Biochemist: The target is a UbiC transcription regulator-associated domain protein from Collinsella, possibly just one domain of it.

Its sequence is: MFGVAKRVEVSSYDKAVEGILNHIVTCDMRPGDAFPPERELCDEIGVSRTTLRSALTHLASTHVVERRQGSGNYLCQSRPTVQLDDLSGFSEIVRSIGGEPSSHVLTRDIIPAGARVASHLYLPEDGPVFHLARLRLIGGTPAMLETSYLSLARFPGIDRFDFEDVSLSRVLADEYGAEAVHVTLRVTVARATEREASLMGIEPGDLIFLEFGTRMGSDTNPIEYYRTRYSPSHFRISCKTVM

The starting design, a 66-residue minibinder, is: MRIEFTEDENGDLEDFDLELTVDKGSPGVNTVITPTPLSNRFRITVQIIDKDGNTKTYTYYIDRKR

In silico complex, binder last:
């Protein structure tokens, strides 16, 4: 007897948030669809009206729900997203959603690849790699920590560019003819270290998304191995993937 | 496109871990990963939306704090 999964205790607020999100799924709501009246949602979910309104207010602040005064609540359509499938640089993506991109270079140096980077870039472990770490901001707010690794042998002189104001993907395309056309990437979670938390304006141990992959050219050679950390609190990830 | 994740003996997810493949210019499904903060957990919703708008949804829970 025995292997019973442990249930997580849930506050009334969490119950209301989850109930609203579950309703979207179970009723197959589409953007712009109306939720039932609040009284019906309270009965369906089993929470007080005060608790439901608190949850709706939070979901409106994160652009999940649109509250229309005197008319009810609706499934919202628009929200900022991090684009995984665009293969475009950060600046291009942020501008496409109406944001103001900026970056601070935290690290720029040449290091030996080491085992992990070498395996991703098809290099010897002692092969020289351009190592670039950037804090990426949207409207002055830290959004992500992006680390890039590129073969210095394949991209000689790449370290001469100032990547605070210059797109890495643009430089690769324009100066080296290296356009990424394929990436297999992983998205997982990690806990922010003290340094990551300080840089990103979050608390140590906070949940962050960790994304990493190797961008490949049409010649099936690796262009860039990257690792990106970003907060799940303000953004979602959207990509068009190959069937 | 592949989605890979780790499940425990009851089919509950142990960790959130997705592998996605992106090719330039290929039409495909739209994958949307939406985190929602709760008091002590994040609810991570993964929606796979085909070109007709049909949606499959997967839900994961990850402790927000330790």
């Amino acid at each position: 007897m025995f292997g019973v999964a442990k249930r997580v205790e849930v506050s009334s607020y969490d119950k209301a948030v989850e109930g609203i999100l579950n309703h979207i799924v179970t009723c197959d709501m589409r953007p712009g669809d109306a939720f039932p009246p609040e009284r019906e949602l309270c009965d369906e979910i089993g929470v007080s009206r005060t608790t439901l309104r608190s949850a709706l207010t939070h979901l409106a602040s994160t652009h999940v729900v649109e509250r229309r005064q005197g008319s009810g609540n609706y499934l919202c359509q628009s929200r900022p997203t991090v684009q995984l499938d665009d293969l475009s640089g950060f600046s291009e993506i942020v501008r496409s959603i109406g944001g103001e991109p900026s970056s601070h270079v935290l690290t720029r140096d040449i290091i030996p690849a080491g085992a992990r980077v070498a395996s991703h870039l098809y290099l010897p472990e002692d092969g020289p790699v351009f190592h670039l770490a950037r804090l990426r901001l949207i409207g002055g707010t830290p959004a992500m920590l992006e680390t890039s690794y590129l073969s210095l042998a394949r991209f000689p002189g790449i370290d001469r560019f100032d990547f605070e104001d210059v797109s890495l993907s643009r430089v690769l395309a324009d100066e080296y003819g290296a356009e990424a056309v394929h990436v297999t990437l992983r998205v997982t979670v990690a806990r922010a270290t003290e340094r990551e938390a300080s840089l990103m304006g979050i608390e140590p141990g906070d949940l962050i998304f960790l994304e990493f992959g190797t961008r490949m050219g049409s010649d099936t050679n690796p262009i860039e191995y990257y690792r990106t950390r970003y907060s799940p609190s303000h953004f979602r990830i959207s990509c068009k993937t190959v069937m | 496109m592949r989605i890979e994740f780790t499940e425990d003996e009851n089919g509950d997810l142990e960790d959130f871990d997705l592998e996605l493949t992106v090719d330039k210019g290929s039409p495909g499904v739209n994958t949307v990963i939406t985190p929602t903060p709760l008091s002590n957990r994040f609810r991570i919703t993964v929606q796979i939306i085909d070109k007709d708008g049909n949606t499959k949804t997967y839900t994961y829970y990850i402790d927000r704090k330790r």

Where does the binder sit?

Structural biologist: Its second strand pairs with the target strand around Val181 to Val187, and its third with the target strand around Ile237 to Thr241. Later binder segments meet a target helix carrying Glu18, Leu21 and Asn22. Every structure, and every gain, loss or neutral effect, is computed rather than measured.

Biochemist: Let's compare each binder mutant with the best design so far, the baseline. Would F16Y+K24Q disrupt binding?

Structural biologist: Yes, predicted binding is weaker, so the baseline stays. Binder Phe16 normally rests against target Val189 and Phe209, while Lys24, in a binder loop, forms a salt bridge with target Glu179. Adding a hydroxyl near hydrophobic residues or removing the charge could each hurt, but the mutant cannot be placed reliably.

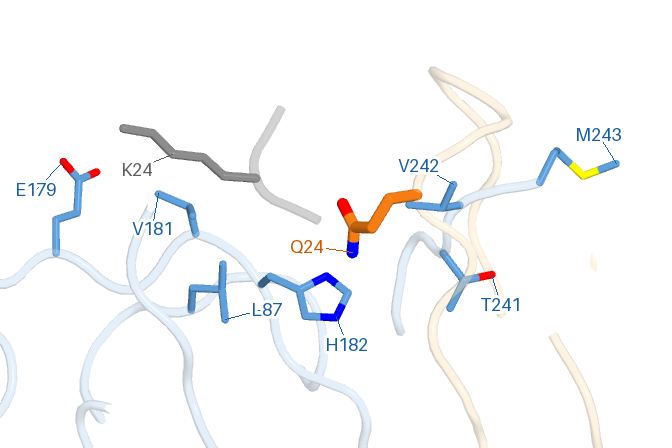
K24Q is overlaid on the earlier pose near target Glu179 and Val181, with the old side chain gray, the new one orange and target residues blue. Dashes in these pictures mark polar contacts in a single prediction; the text counts only contacts that most of the models share.

Biochemist: Can F16L+L18Y be regarded as beneficial?

Structural biologist: No, it is predicted to be detrimental. Both positions lie in the binder's second strand, where Leu18 shares backbone hydrogen bonding with target Val187. The mutant's placement is uncertain. Leucine may cover less of the patch that phenylalanine occupies, or tyrosine may crowd the paired strands.

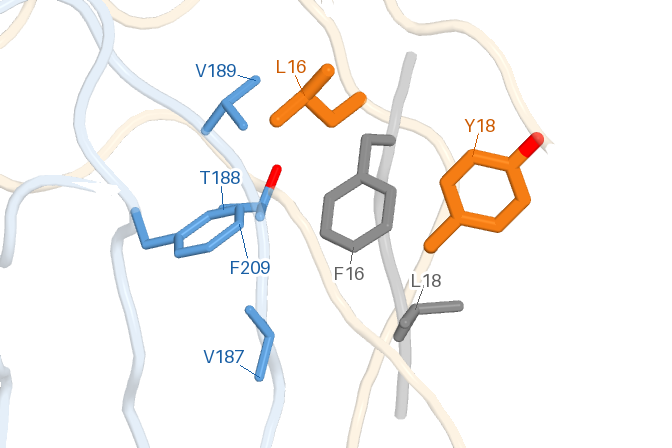
F16L+L18Y is overlaid on the earlier pose beside target Val187, Thr188, Val189 and Phe209.

Biochemist: What happens when the binder carries D17E+V29A?

Structural biologist: Predicted binding stays about level, and neither mutation is kept. Binder Glu17 preserves aspartate's salt bridge with target Arg186. Binder Ala29, like valine, pairs with the backbone of target Thr241 and touches Met243. These interactions seem to tolerate modest changes in size.

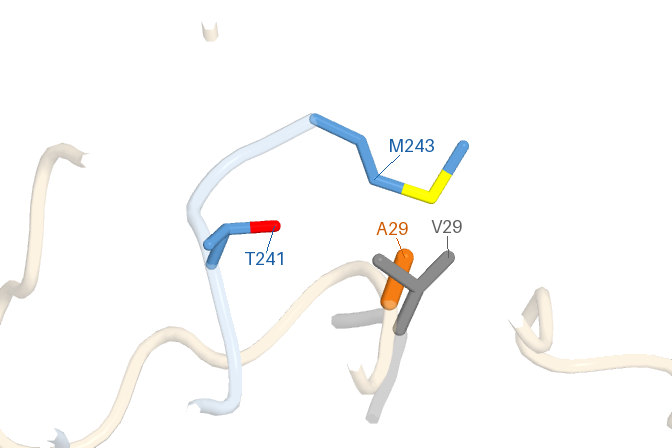
V29A is shown with target Thr241 and Met243.

Biochemist: M1F+P35I: good idea or bad idea?

Structural biologist: Neither, really. Modelled binding holds steady, as does the baseline. The binder's first residue still touches target Thr241. In the third strand, binder Ile35 retains proline's contacts with target Phe209 and Pro232 and trades Arg236 for Val189. However, binder Phe16 loses target Phe209, and binder Phe42 loses target Pro232, so packing may simply be redistributed.

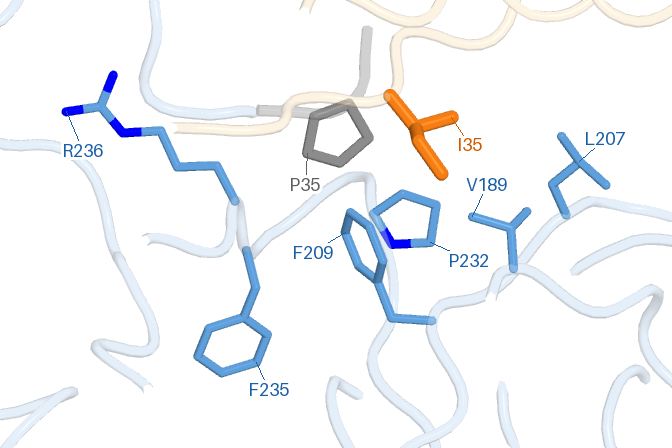
P35I is shown among target Val189, Phe209, Pro232 and Arg236.

Biochemist: Characterise the binding outcome of I33V.

Structural biologist: Improved binding is predicted, making this the new baseline. Binder residue 33, in the third strand, keeps its backbone pairing with target Ile237, but the shorter valine gives up isoleucine's packing against that residue. The contacts don't explain the gain.

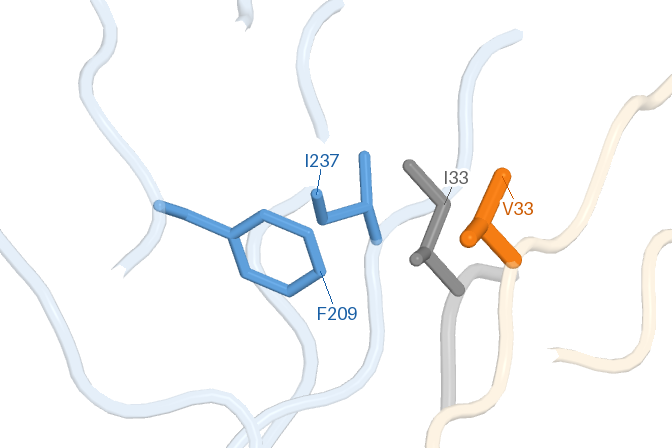
I33V is shown beside target Phe209 and Ile237.

Biochemist: Would P37K disrupt binding?

Structural biologist: Yes, computed binding weakens. Binder Pro37, at the end of the third strand, lies against target His58 and Thr62, whereas lysine only grazes His58 and Ser233. A new salt bridge between binder Arg64 and target Asp206 apparently fails to compensate. In this setting, lysine seems to surrender packing without finding a charged partner.

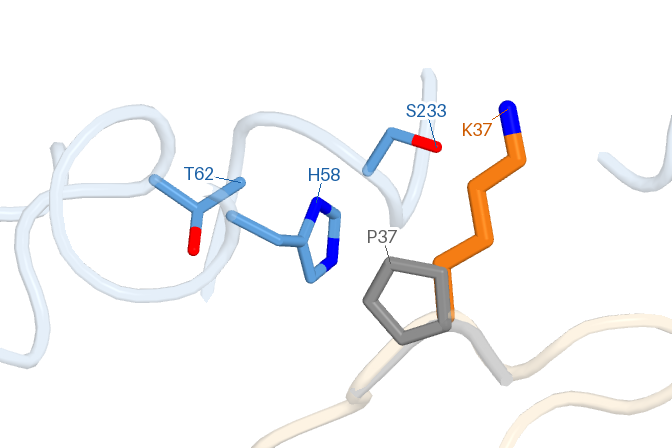
P37K is shown near target His58, Thr62 and Ser233.

Biochemist: Can L18W+V22L be considered beneficial?

Structural biologist: No, it is predicted to be severely detrimental, with no dependable bound arrangement. In the baseline, binder Leu18 and Val22 pair with and nestle against target Val187 and Val183, respectively. Both replacements are larger and might push the strands apart, though I cannot separate their effects.

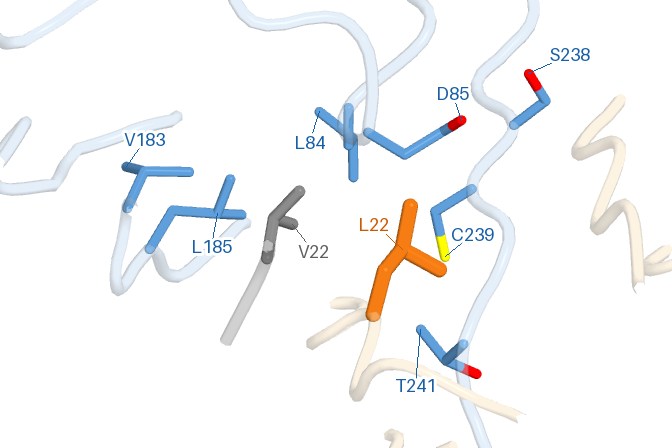
V22L is overlaid on the earlier pose near target Asp85, Val183 and Leu185.

Biochemist: What happens to binding with T21E?

Structural biologist: It is expected to deteriorate sharply. Binder Thr21, in the second strand, only brushes target His182, Val183 and Thr184, so its contacts hardly account for that, and the mutant has no trustworthy placement. Perhaps threonine's branched side chain, which favors strands, helps hold the backbone in shape.

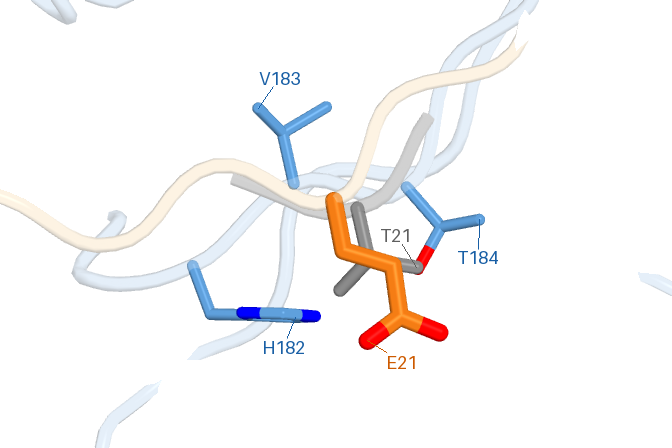
T21E is shown with target His182, Val183 and Thr184.

Biochemist: Is L18F+T31P a good idea or a bad one?

Structural biologist: A bad one; predicted binding drops steeply, leaving the complex unresolved. Binder Thr31 pairs with the backbone of target Cys239. Proline lacks an amide hydrogen and could break that pairing. Phenylalanine might also crowd target Val187. Each mutant with an aromatic at binder position 18 has fared poorly, but always with another mutation present.

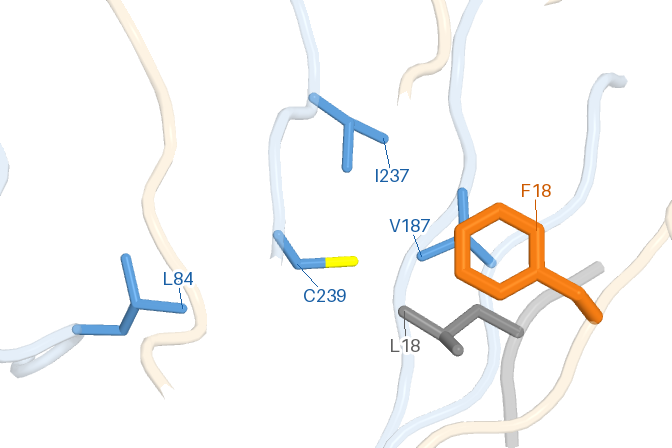
L18F is shown among target Leu84, Val187, Ile237 and Cys239.

Biochemist: Characterise the outcome of P35I alone on the Val33 baseline.

Structural biologist: Impaired binding, by prediction. Binder Ile35 adds target Val189 and Leu207 to proline's contacts with Phe209 and Pro232, but loses a backbone hydrogen bond to target Arg79. Despite some gains elsewhere, binder Phe16 loses target Val187 and Phe209, and binder Phe42 loses target Pro232. Isoleucine may be competing with its neighbours for one hydrophobic surface.

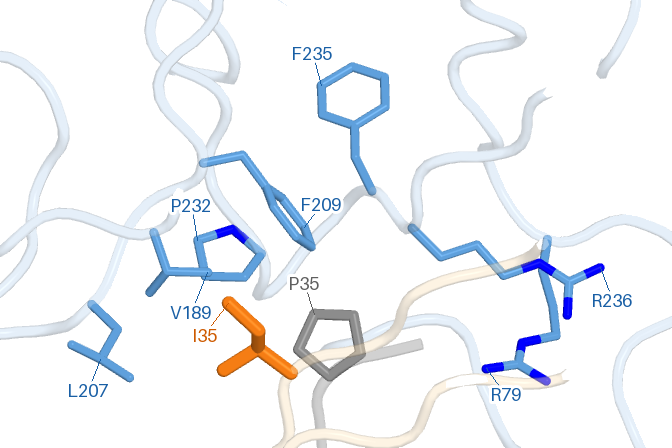
P35I is shown with target Arg79, Val189, Leu207, Phe209 and Pro232.

Biochemist: Would V22N disrupt binding?

Structural biologist: Yes, the predicted disruption is large. Binder Val22 sits against target Asp85 and Val183 and pairs with the latter's backbone. No reliable complex emerges with asparagine. It is similar in size but polar and less suited to strands, suggesting that this spot prefers a hydrophobic strand former.

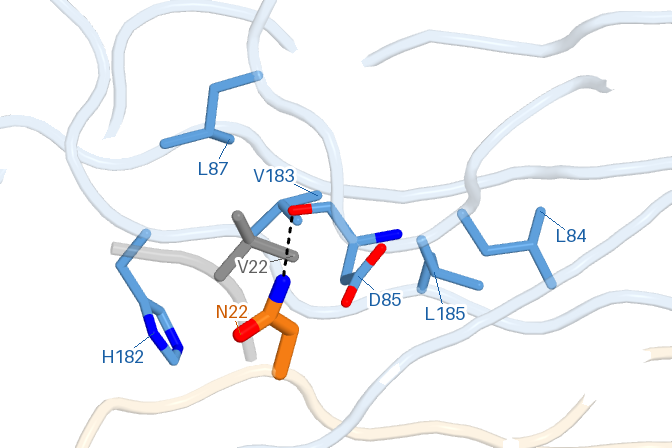
V22N is shown near target Asp85, Leu87, Val183 and Leu185.

Biochemist: Does E19Q+R66Y count as beneficial?

Structural biologist: No, it is modelled as detrimental. Binder Glu19, in the second strand, leans on target Arg186, which glutamine scarcely reaches, perhaps because the charge attraction is gone. Replacing the binder's terminal Arg66 removes a like charge near target Arg191, but also the packing there, since tyrosine finds no lasting contact. Either loss could matter.

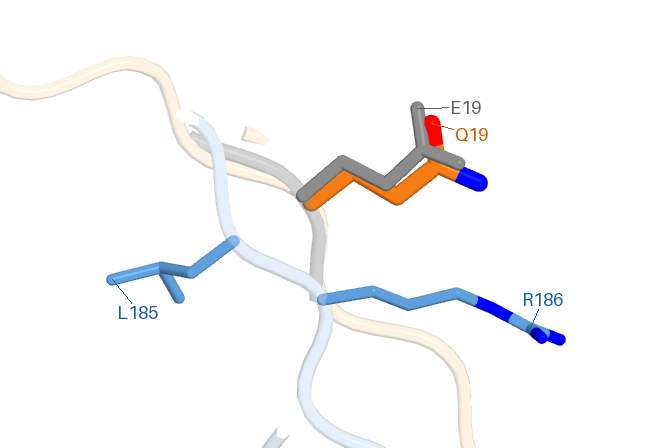
E19Q is shown beside target Leu185 and Arg186.

Biochemist: What happens when the binder carries N30E+T34A?

Structural biologist: Predicted binding deteriorates. In the third strand, binder residue 30 exchanges packing against target Lys240 for a hydrogen bond to Ser238, while binder residue 34 still touches target Arg236. Other contacts shift both ways: binder Val22 gains target Leu87, for example, and binder Leu20 loses target Cys239. No clear cause stands out.

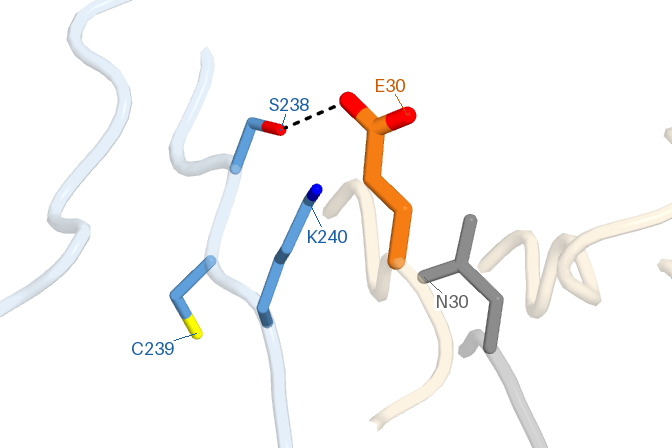
N30E is shown with target Ser238, Cys239 and Lys240.

Biochemist: And R43F, good idea or bad?

Structural biologist: Bad idea; computed affinity falls a long way. Binder Arg43, in the fourth strand, engages the target helix through a salt bridge with Glu18, a hydrogen bond to Asn22 and packing against Leu21. The mutant's position is unclear, but phenylalanine can supply neither polar interaction, which plausibly explains the loss.

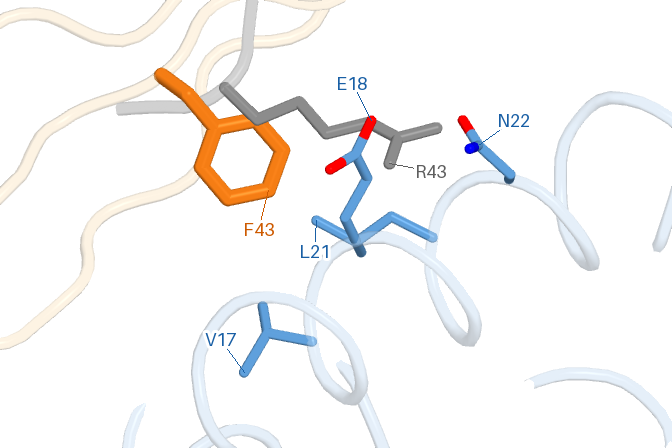
R43F is shown near target Val17, Glu18, Leu21 and Asn22.

Biochemist: Characterise the binding outcome of T31V+V33L.

Structural biologist: Improved binding is predicted, and both mutations enter the baseline. Binder residues 31 and 33 keep their backbone pairing with target Cys239 and Ile237, and leucine now reaches target Val187 and Phe209, which binder Phe16 relinquishes. Binder Thr21 also gains hydrogen bonds with target Thr241 and Val242. Valine outperforms isoleucine at position 33, so leucine's shape may matter more than its bulk, although T31V could equally be responsible.

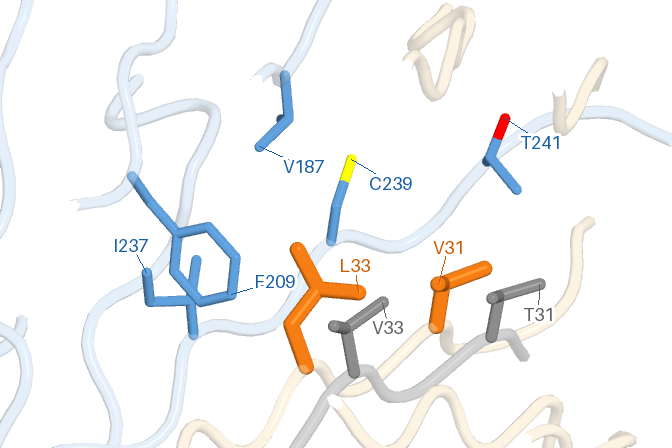
T31V+V33L is shown among target Val187, Phe209, Ile237 and Cys239.

Biochemist: Would P35I+P37K disrupt binding?

Structural biologist: No, it enhances predicted binding and becomes the baseline. Binder Ile35 extends proline's contacts with target Phe209 and Pro232 to Leu207 and Ile208. Binder Lys37 forms a salt bridge with target Asp206, whereas proline merely skims Pro232. Some packing is lost, including binder Thr57 against target Val25.

Each mutation alone is unfavorable on the previous baseline. They may cooperate to settle this strand beside target Asp206, but binder Val31 and Leu33 are now present too and could be what allows it.

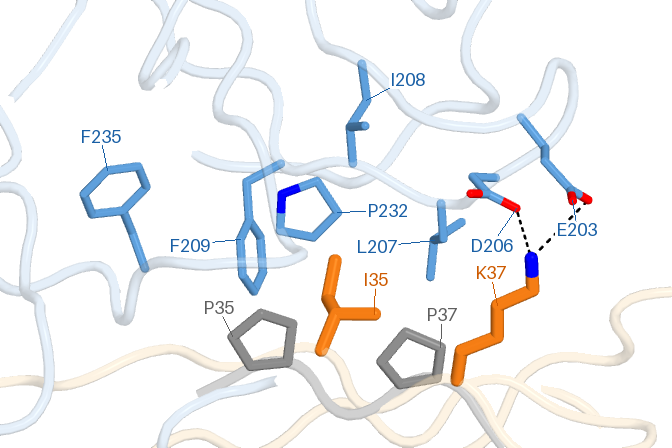
P35I+P37K is shown with target Asp206, Leu207, Ile208, Phe209 and Pro232.

Biochemist: Can D23I+R64K be regarded as beneficial?

Structural biologist: No, it is predicted to be inconsequential, so the baseline stands. Binder residue 23 swaps a hydrogen bond to target His182 for packing against it, and still touches Val242. Binder loop residue 64 bonds to target Arg191 through its backbone, which lysine does as well.

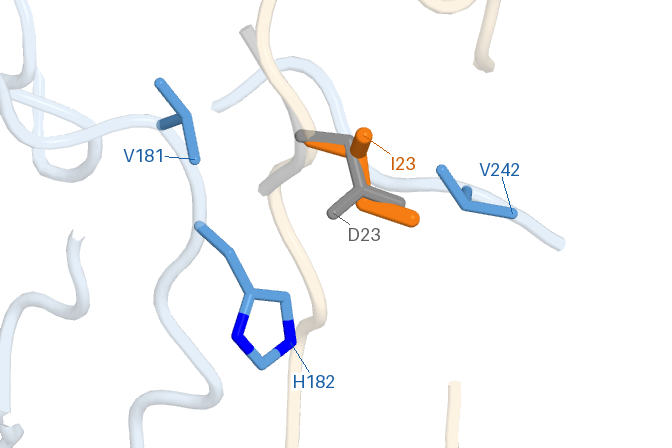
D23I is shown beside target Val181, His182 and Val242.

Biochemist: Which design comes out best overall?

Structural biologist: The one carrying T31V+I33L+P35I+P37K relative to the start, with position 33 having passed through valine. It is predicted to bind far better than the starting design, and its interface is modelled with confidence.

Its sequence is: MRIEFTEDENGDLEDFDLELTVDKGSPGVNVVLTITKLSNRFRITVQIIDKDGNTKTYTYYIDRKR

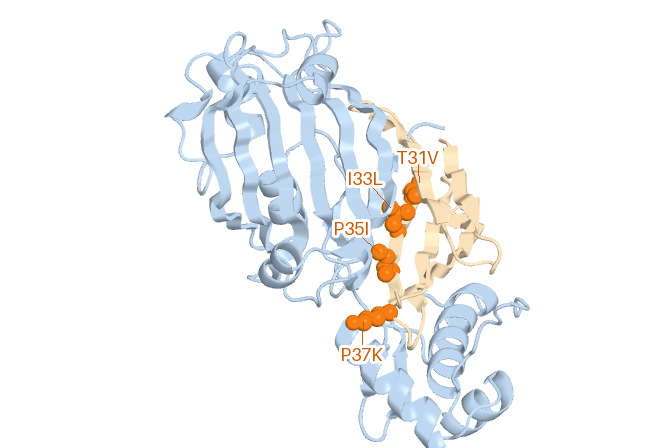
The whole final complex is shown with the target pale blue, the binder pale orange and the side chains of T31V+I33L+P35I+P37K as orange spheres.

Biochemist: So what does this target want from a binder?

Structural biologist: The predictions favor backbone pairing along the binder's second and third strands, supported by aliphatic side chains: Leu18, Leu20, Val22, Val31 and Leu33. Binder Leu33, Ile35, Phe42 and Ile44 cover the hydrophobic surface around target Leu207 and Phe209, with binder Phe16 against target Val189.

Around that, they favor complementary charges: an acid at binder position 17 for target Arg186, binder Lys24 for target Glu179, binder Lys37 for target Asp206, and binder Arg43 for target Glu18.

In the binder, they argue against glutamate at 21, asparagine at 22 and phenylalanine at 43. Aromatics at 18, leucine at 22 and proline at 31 also look risky, though that evidence comes only from paired mutations. Finally, they favor judging neighbouring mutations together, since Ile35 and Lys37 show a benefit only as a pair alongside Val31 and Leu33.